Target, an ATPase of the T2SS/T4P/T4SS family from Lysinibacillus (possibly a single domain): MQNFESVVERKCEQLLLKAYHFGASDLLLVPESGRYRIYFRKYDKLLQAGELPNNLAERMISFYKFSAALDISERRKPQSGSFQKAMEQDQYAFRVSTLPSVFLKESLIIL

Starting binder, a nanobody of 113 residues: QVQLQESGGGLVQAGGSLRLSCAASGNTGSINYMGWYRQAPGKEREFVAAINRAGKTNYADSVKGRFTISRDNAKNTVYLQMNSLKPEDTAVYYCASMFGDYWGQGTQVTVSS

The predicted pose of the binder on its target:
Amino acid sequence: MQNFESVVERKCEQLLLKAYHFGASDLLLVPESGRYRIYFRKYDKLLQAGELPNNLAERMISFYKFSAALDISERRKPQSGSFQKAMEQDQYAFRVSTLPSVFLKESLIIL
Amino acid sequence: QVQLQESGGGLVQAGGSLRLSCAASGNTGSINYMGWYRQAPGKEREFVAAINRAGKTNYADSVKGRFTISRDNAKNTVYLQMNSLKPEDTAVYYCASMFGDYWGQGTQVTVSS
């Protein structure tokens, strides 16, 4: 039986898979003008890969922070952590960083 | 619409054990992950451990190997078994949902040397 948190978890996994298959070195969620933009970094170039409504993005960020053992309620200071995730047949470590932004929003970087 | 209530805190000597409980009531079907955070006096709150309905767990490095999180889905209750306690584990322990929508009132754990 799925619930809202399971839906967010699935969307987070799908986004990681998209970044992985794209060959991105970094996945970024950045608050911009009433929404979040998704960026993939590849070959030292930052490519816009989509956008998310604020509410969904904030819940996805909370899930990534939770997965990396960060404080989900702390938005005013940078945090850094890591989590492991199976991607296809291998286990990968992902480093999660948060950076405070305006209006108590924060950017998320996954390496 | 969900209430979280911690219990099981107390005073224990270093090397001892405690088991914390977090009972969830209300519309608990909306919660997949539940976990524990702790805050010592004068320090920042930190993540301790979490578990989802399927039993997938996650632990802070500082407690891995000493603490075990578990859950009883029928009772909507999550447990934190704390072994080999150290004075630095002294804190108020809070039960919370993953998105921070629901928090307990906290239970004090004091580990004396």
């Amino acid at each position: 039986m799925q619930n809202f948190e399971s839906v967010v978890e699935r969307k987070c996994e799908q986004l990681l898979l998209k970044a992985y298959h794209f060959g991105a070195s970094d996945l970024l969620l950045v608050p911009e003008s009433g929404r979040y933009r998704i960026y993939f970094r590849k070959y030292d170039k930052l490519l816009q890969a989509g956008e998310l409504p604020n509410n969904l993005a904030e819940r996805m960020i909370s899930f990534y922070k939770f997965s990396a053992a960060l404080d989900i309620s702390e938005r005013r200071k940078p945090q850094s952590g890591s989590f492991q995730k199976a991607m296809e047949q291998d286990q990968y470590a992902f480093r999660v960083s948060t950076l405070p932004s305006v209006f108590l929003k924060e950017s998320l970087i996954i390496l | 619409q969900v209430q979280l209530q911690e219990s099981g805190g107390g005073l224990v000597q270093a090397g001892g054990s405690l088991r914390l409980s977090c009972a969830a009531s209300g519309n608990t079907g909306s919660i997949n992950y539940m976990g524990w955070y702790r805050q010592a006096p004068g320090k920042e709150r930190e993540f301790v451990a979490a578990i989802n309905r399927a039993g997938k767990t996650n632990y802070a490095d500082s407690v891995k190997g000493r603490f075990t999180i578990s859950r009883d889905n029928a009772k909507n209750t999550v447990y934190l078994q704390m072994n080999s306690l150290k004075p630095e584990d002294t804190a108020v322990y809070y039960c919370a949902s993953m998105f921070g929508d629901y928090w307990g009132q906290g239970t004090q754990v004091t580990v004396s040397s």

The site on the target combines helices and loops. The helices supply hydrophobic V7, V8, F63 and F66, along with polar S62 and charged E9, R59 and K65. The loops add F4, S6, the stretch from A69 to S73, R75 and L104. Residues are numbered sequentially along each chain, not by an antibody scheme.

None of these binders has been made or tested; their structures and binding effects are all computed. Each trial changes the incumbent, the best binder so far. The first incumbent is the starting nanobody, which has no reliable pose on the target.

## Trial 1: N32→Y + S97→L

The changes put an aromatic ring in CDR1 and a larger hydrophobic side chain in CDR3. Neither old residue has known contacts. The binder with N32→Y + S97→L is predicted to be a weaker hit than the incumbent. It too lacks a reliable pose, so contacts cannot explain the loss.

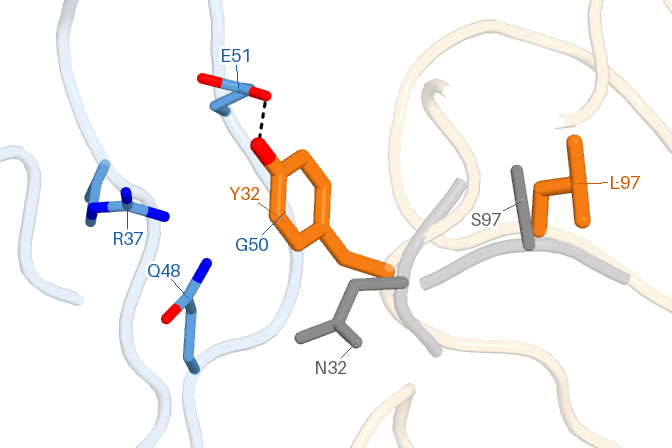
N32→Y + S97→L with target R37, Q48, G50 and E51, the old binder laid onto the new pose; old side chains are gray, new ones orange and target residues blue. These views use one predicted model apiece and draw its polar contacts as dashes; the text goes by what most predictions agree on, which may be fewer bonds.

## Trial 2: F99→Q + G100→V

In CDR3, whose contacts are unknown, a ring becomes an amide and a glycine gains a branched side chain. After F99→Q + G100→V, the binder is expected to hold the target more loosely than the incumbent does. Its placement stays uncertain. Losing either aromatic surface or backbone freedom could be responsible.

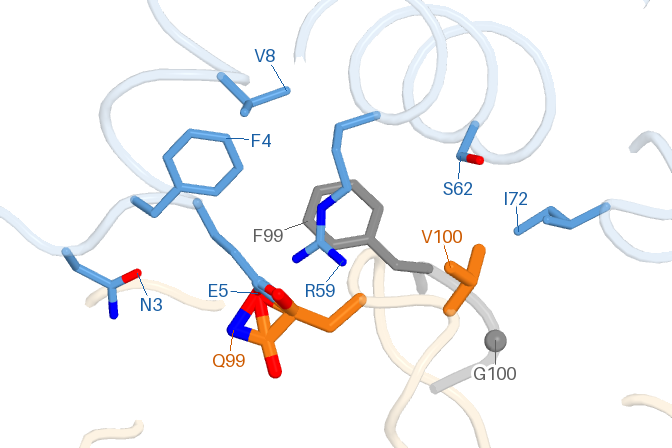
F99→Q + G100→V with target residues including F4, V8, R59 and S62.

## Trial 3: S30→A + N32→D

Two CDR1 residues without established partners change, removing a hydroxyl and adding a negative charge. Of the incumbent and the S30→A + N32→D variant, the better predicted binder is the incumbent. No dependable pose emerges to show which change matters.

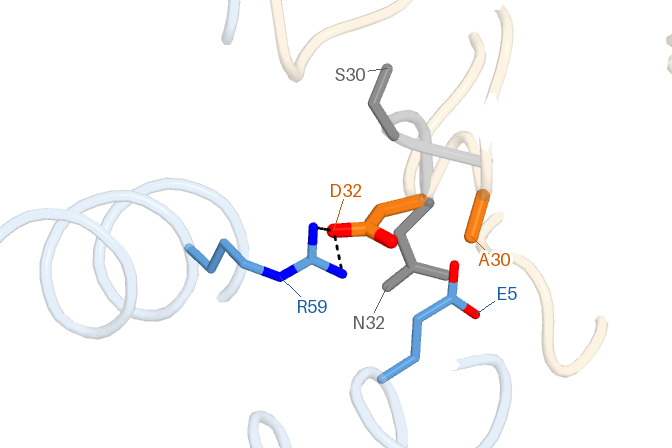
S30→A + N32→D with target E5 and R59, the old binder laid onto the new pose.

## Trial 4: A54→S

Binder A54, in CDR2 and without assignable contacts, gains a hydroxyl. Following A54→S, the modelled complex is less stable. The variant cannot be placed reliably either, and the cost of so small a change is unexplained.

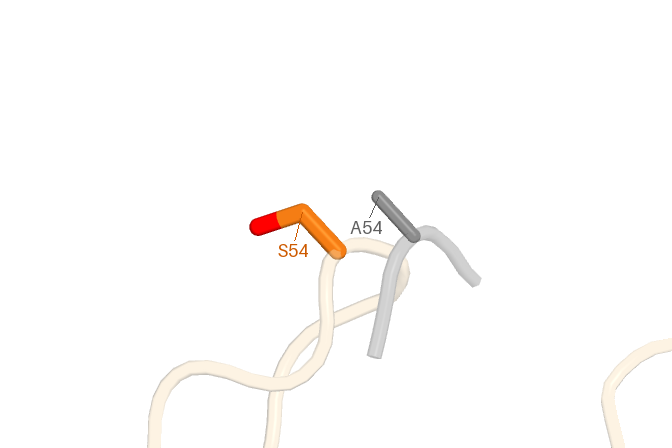
A54→S, with no target residue near enough to draw.

## Trial 5: N32→Q + K56→Y

The CDR1 amide grows by one carbon, and a CDR2 lysine trades its charge for a ring. What the old residues touch is unknown. The binder with N32→Q + K56→Y is a weaker predicted hit than the incumbent. Its pose is too uncertain to suggest a cause.

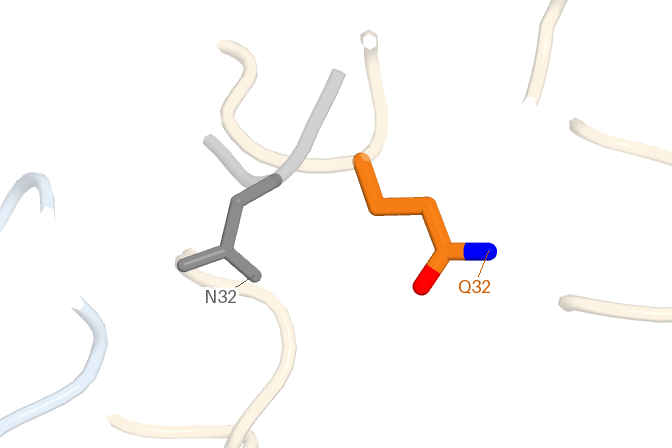
N32→Q, the old binder laid onto the new pose, with no target residue near enough to draw.

## Trial 6: M98→L + F99→G

These CDR3 neighbours have no defined contacts in the incumbent. After M98→L + F99→G, the binder is predicted to hold on about as tightly as the incumbent, which stays.

The variant does have a pose. L98 rests against target F63 and F66, and the backbone of G99 hydrogen-bonds to target R59. Leucine suits an aromatic patch, but that packing may only offset the loss of the ring at 99.

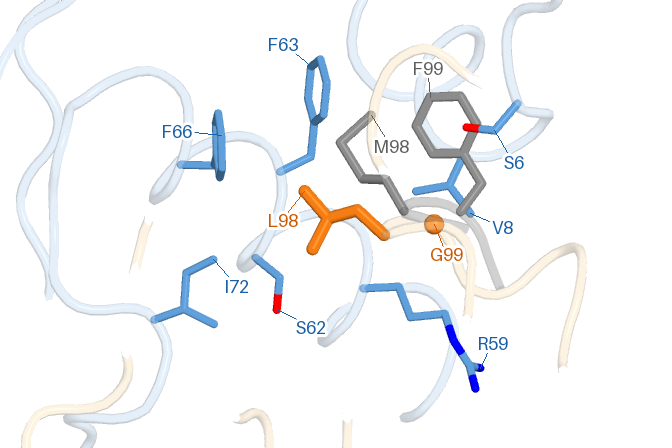
M98→L + F99→G with target residues including R59, F63 and F66, the old binder laid onto the new pose.

## Trial 7: A50→L + F99→R

CDR2 gains bulk and CDR3 a positive charge, at positions with no known partners in the incumbent. Between the incumbent and the A50→L + F99→R variant, the prediction favors the incumbent. Without a trustworthy pose, the reason stays open.

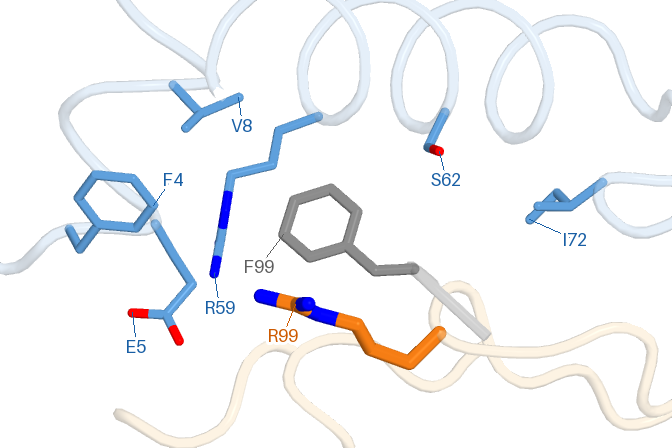
F99→R with target residues including F4, E5, R59 and S62.

## Trial 8: M98→F

A rigid ring replaces the flexible CDR3 methionine, whose contacts are undetermined. Following M98→F, the complex is computed to be less stable. The binder finds no convincing placement, so the lesson is limited: a larger hydrophobic side chain is not automatically useful here.

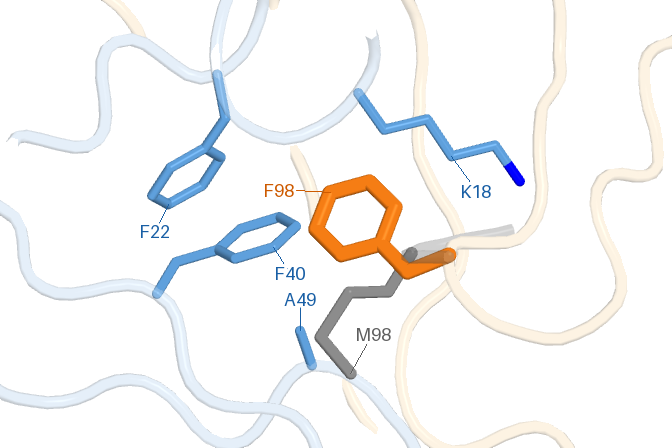
M98→F with target K18, F22, F40 and A49, the old binder laid onto the new pose.

## Trial 9: R53→K + D101→N

CDR2 keeps its positive charge while CDR3 loses a negative one. Neither old residue has an identified partner. The binder with R53→K + D101→N is expected to be a weaker hit than the incumbent. Again there are no reliable contacts to interpret.

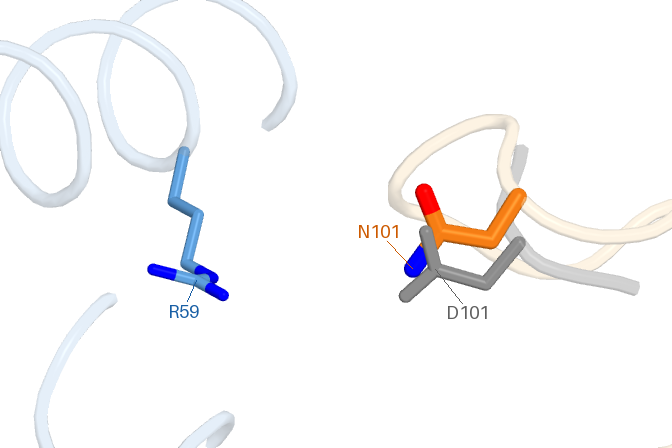
D101→N with target R59.

## Trial 10: D101→E

The CDR3 aspartate, with no known contacts, lengthens by one methylene and keeps its charge. After D101→E, the binder is predicted to hold the target more tightly than the incumbent does, and it becomes the new incumbent.

It has a defined pose, in which E101 lies against target F4. The longer side chain may offer the ring more surface, although one contact hardly explains the settling of a whole binder.

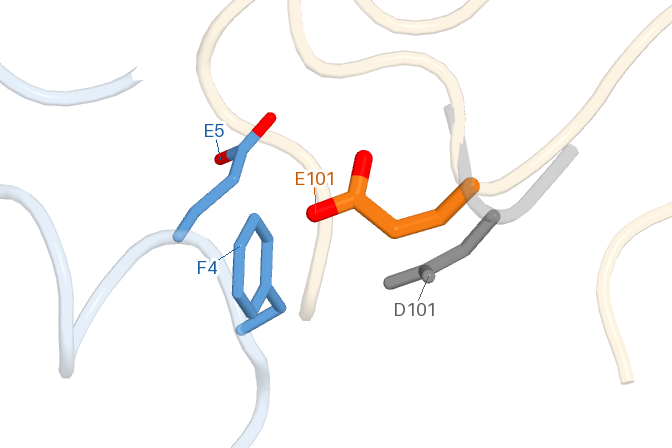
D101→E with target F4 and E5, the old binder laid onto the new pose.

## Trial 11: A54→S + M98→N

In the incumbent, A54 of CDR2 makes no lasting contact, while M98 of CDR3 leans on target F66. Of the two designs, the better predicted binder is the A54→S + M98→N variant, by a wide margin. Both changes join E101 in the new incumbent.

S54 also has no lasting contact, and N98 only grazes target S6, V8 and R59, but the pose shifts. The binder gives up backbone hydrogen bonds from S30 to target N3 and from N32 and Y33 to target E5. In return, N32 packs against and hydrogen-bonds to target E9, and framework E44 forms a salt bridge with target R75. The gain probably comes from this new seating. Neither change can take sole credit, since A54→S was tried alone only on the starting binder, where it fared worse.

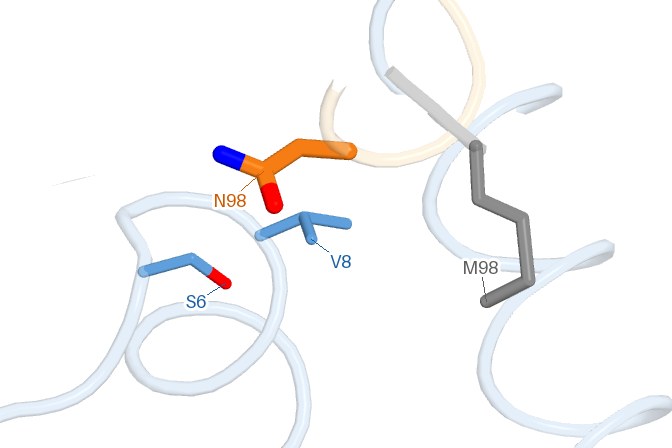
M98→N with target S6 and V8, the old binder laid onto the new pose.

## Trial 12: Y33→N + K56→M

Y33 of CDR1 packs against target E9, F63 and F66, and K56 of CDR2 also lies on F66. Following Y33→N + K56→M, the predicted complex is less stable.

M56 keeps the packing on target F66, whereas N33 scarcely reaches the tyrosine's partners. The missing ring is a plausible cause, though the lost charge at 56 may contribute.

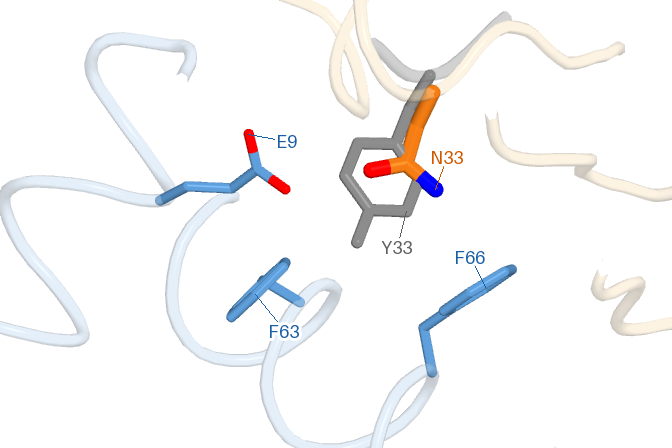
Y33→N with target E9, F63 and F66.

## Trial 13: T57→L

T57 of CDR2 only brushes target F66. The binder with T57→L is predicted to be a comparable hit to the incumbent, and the change is not kept. L57 makes the same marginal contact, while binder N52 loses its packing on that ring. Extra hydrophobic surface apparently buys little when it is not pressed against the target.

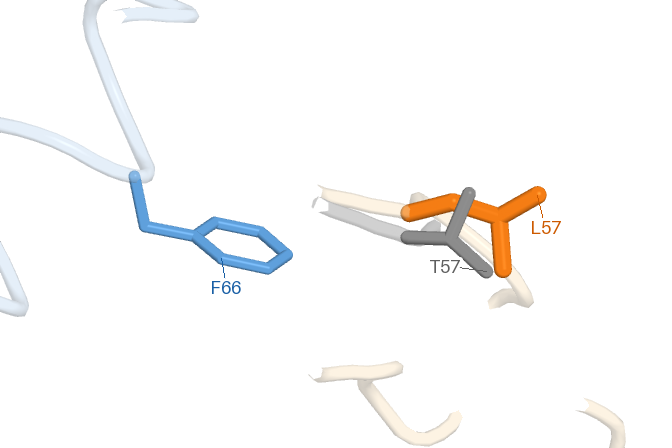
T57→L with target F66.

## Trial 14: K56→R + G100→L

K56 lies against target F66, and G100 of CDR3 just reaches target R59. After K56→R + G100→L, the binder is expected to hold on far more loosely than the incumbent does.

R56 keeps the packing and adds hydrogen bonds to the backbone of target F66 and S67, while L100 still only grazes R59. These contacts do not explain the loss, and they show that added hydrogen bonds need not mean a better design.

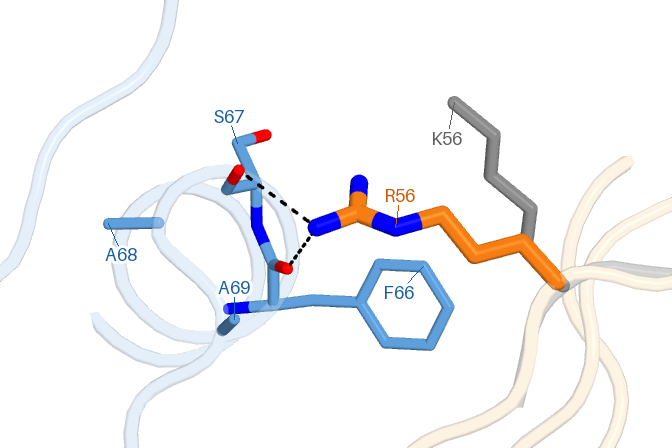
K56→R with target F66, S67, A68 and A69.

## Trial 15: G100→L

Here G100, with its faint contact to target R59, changes alone. Of the incumbent and the G100→L variant, the incumbent is by far the better predicted binder.

L100 has the same faint contact, so the cause may lie within the loop: glycine permits tight turns and close approaches that leucine does not. This change is enough to account for a loss like that in trial 14, leaving the effect of K56→R unknown.

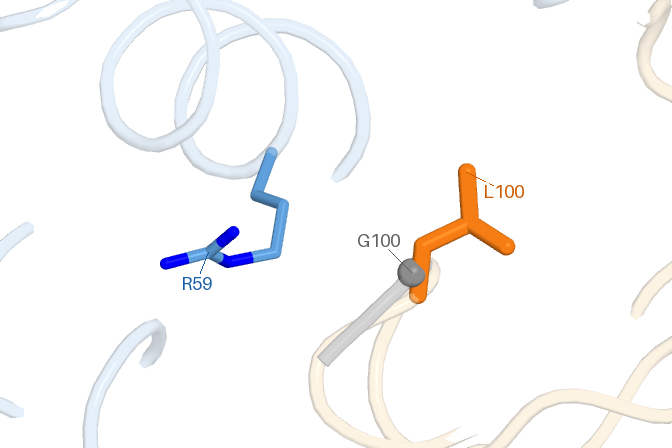
G100→L with target R59.

## Trial 16: E101→D

In the shifted pose, E101 only skims target V7 and R59. The change restores the starting residue. Following E101→D, the computed complex is less stable.

D101 forms a salt bridge with target R59, but binder F99 loses its packing against that arginine. The salt bridge may be worth less than the packing it displaces. As in trial 10, the prediction prefers glutamate to aspartate.

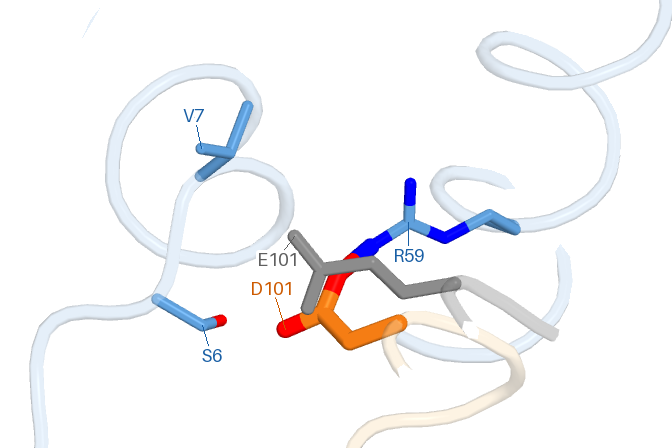
E101→D with target S6, V7 and R59.

## Trial 17: N98→L + E101→V

Both polar CDR3 residues make light contacts, N98 with target S6, V8 and R59, and E101 with target V7 and R59. The binder with N98→L + E101→V is predicted to be a far weaker hit than the incumbent.

It no longer has a reliable pose. One or both polar groups may help maintain the loop's shape or seating. Leucine at 98 was compatible with a pose in trial 6, so the surrounding sequence probably matters.

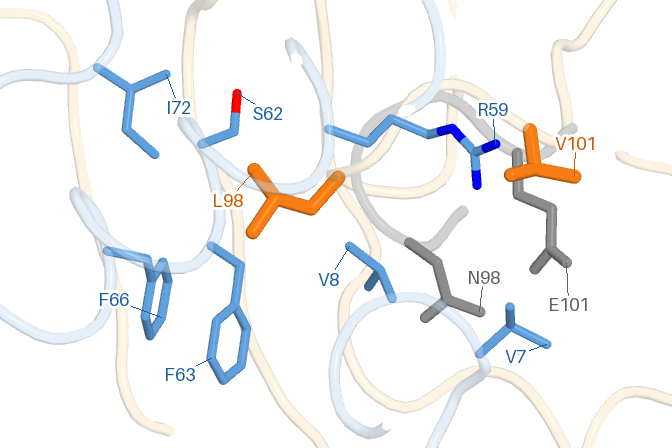
N98→L + E101→V with target residues including V7, V8, R59 and F66, the variant laid onto the earlier design's pose.

## Trial 18: Y33→K

Binder Y33 spans target E9, F63 and F66, and lysine replaces its ring with a flexible, positive chain. After Y33→K, the modelled binder holds the target far more loosely than the incumbent does.

The pose becomes uncertain. Although lysine could in principle pair with target E9, the two phenylalanines probably need a broad ring against them. That reading also fits asparagine in trial 12.

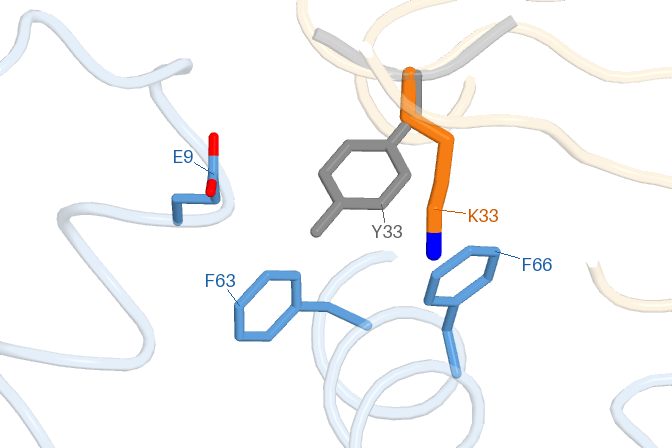
Y33→K with target E9, F63 and F66, the variant laid onto the earlier design's pose.

## Trial 19: Y59→F

Binder Y59, in CDR2, has a glancing contact with target D71, and the change removes its hydroxyl. Following Y59→F, the complex is predicted to be about equally stable, and the incumbent stays. F59 keeps the light contact, which suggests that the hydroxyl contributes little.

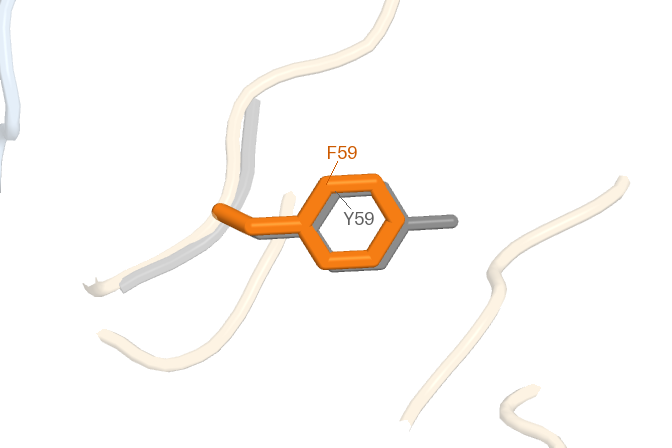
Y59→F, with no target residue near enough to draw.

## The resulting design

The best design is that of trial 11, carrying A54→S + M98→N + D101→E. It is predicted to bind far better than the starting nanobody, with moderate confidence in the modelled interface.

Final sequence: QVQLQESGGGLVQAGGSLRLSCAASGNTGSINYMGWYRQAPGKEREFVAAINRSGKTNYADSVKGRFTISRDNAKNTVYLQMNSLKPEDTAVYYCASNFGEYWGQGTQVTVSS

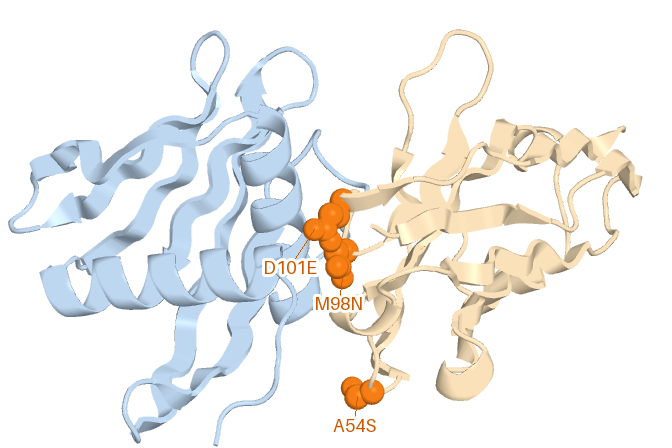
The whole final complex, target pale blue and binder pale orange, with the side chains from A54→S + M98→N + D101→E as orange spheres.

## What this target wants

The predictions favor a binder that surrounds target F66 and covers neighbouring F63. Aromatic rings at binder 33 and 99 meet both, with Y33 extending to target E9 and F99 to target R59 and S62. Binder A50, N52, K56 and N58 complete the packing around F66, showing that polar side chains can also supply surface to a ring.

Around this centre, the modelled interface uses amides for hydrogen bonds, from binder N32 to target E9 and from binder N58 to the backbone of target L70. The framework contributes an acid, E44, opposite target R75, and a ring, F47, against target I72 and S73. Binder D61 makes a backbone hydrogen bond to target D71, despite their like charges. These framework roles rest on the model alone, since no trial changes them.

In CDR3, the favored combination is asparagine at 98, glycine at 100 and glutamate at 101. They hardly touch the target and may instead help position the loop. The predictions argue against replacing the ring at 33 with a small polar or charged side chain, putting leucine at 100, shortening the acid at 101, or making 98 and 101 hydrophobic together. Greater hydrophobicity at the peripheral binder positions 57 and 59 brings no predicted gain.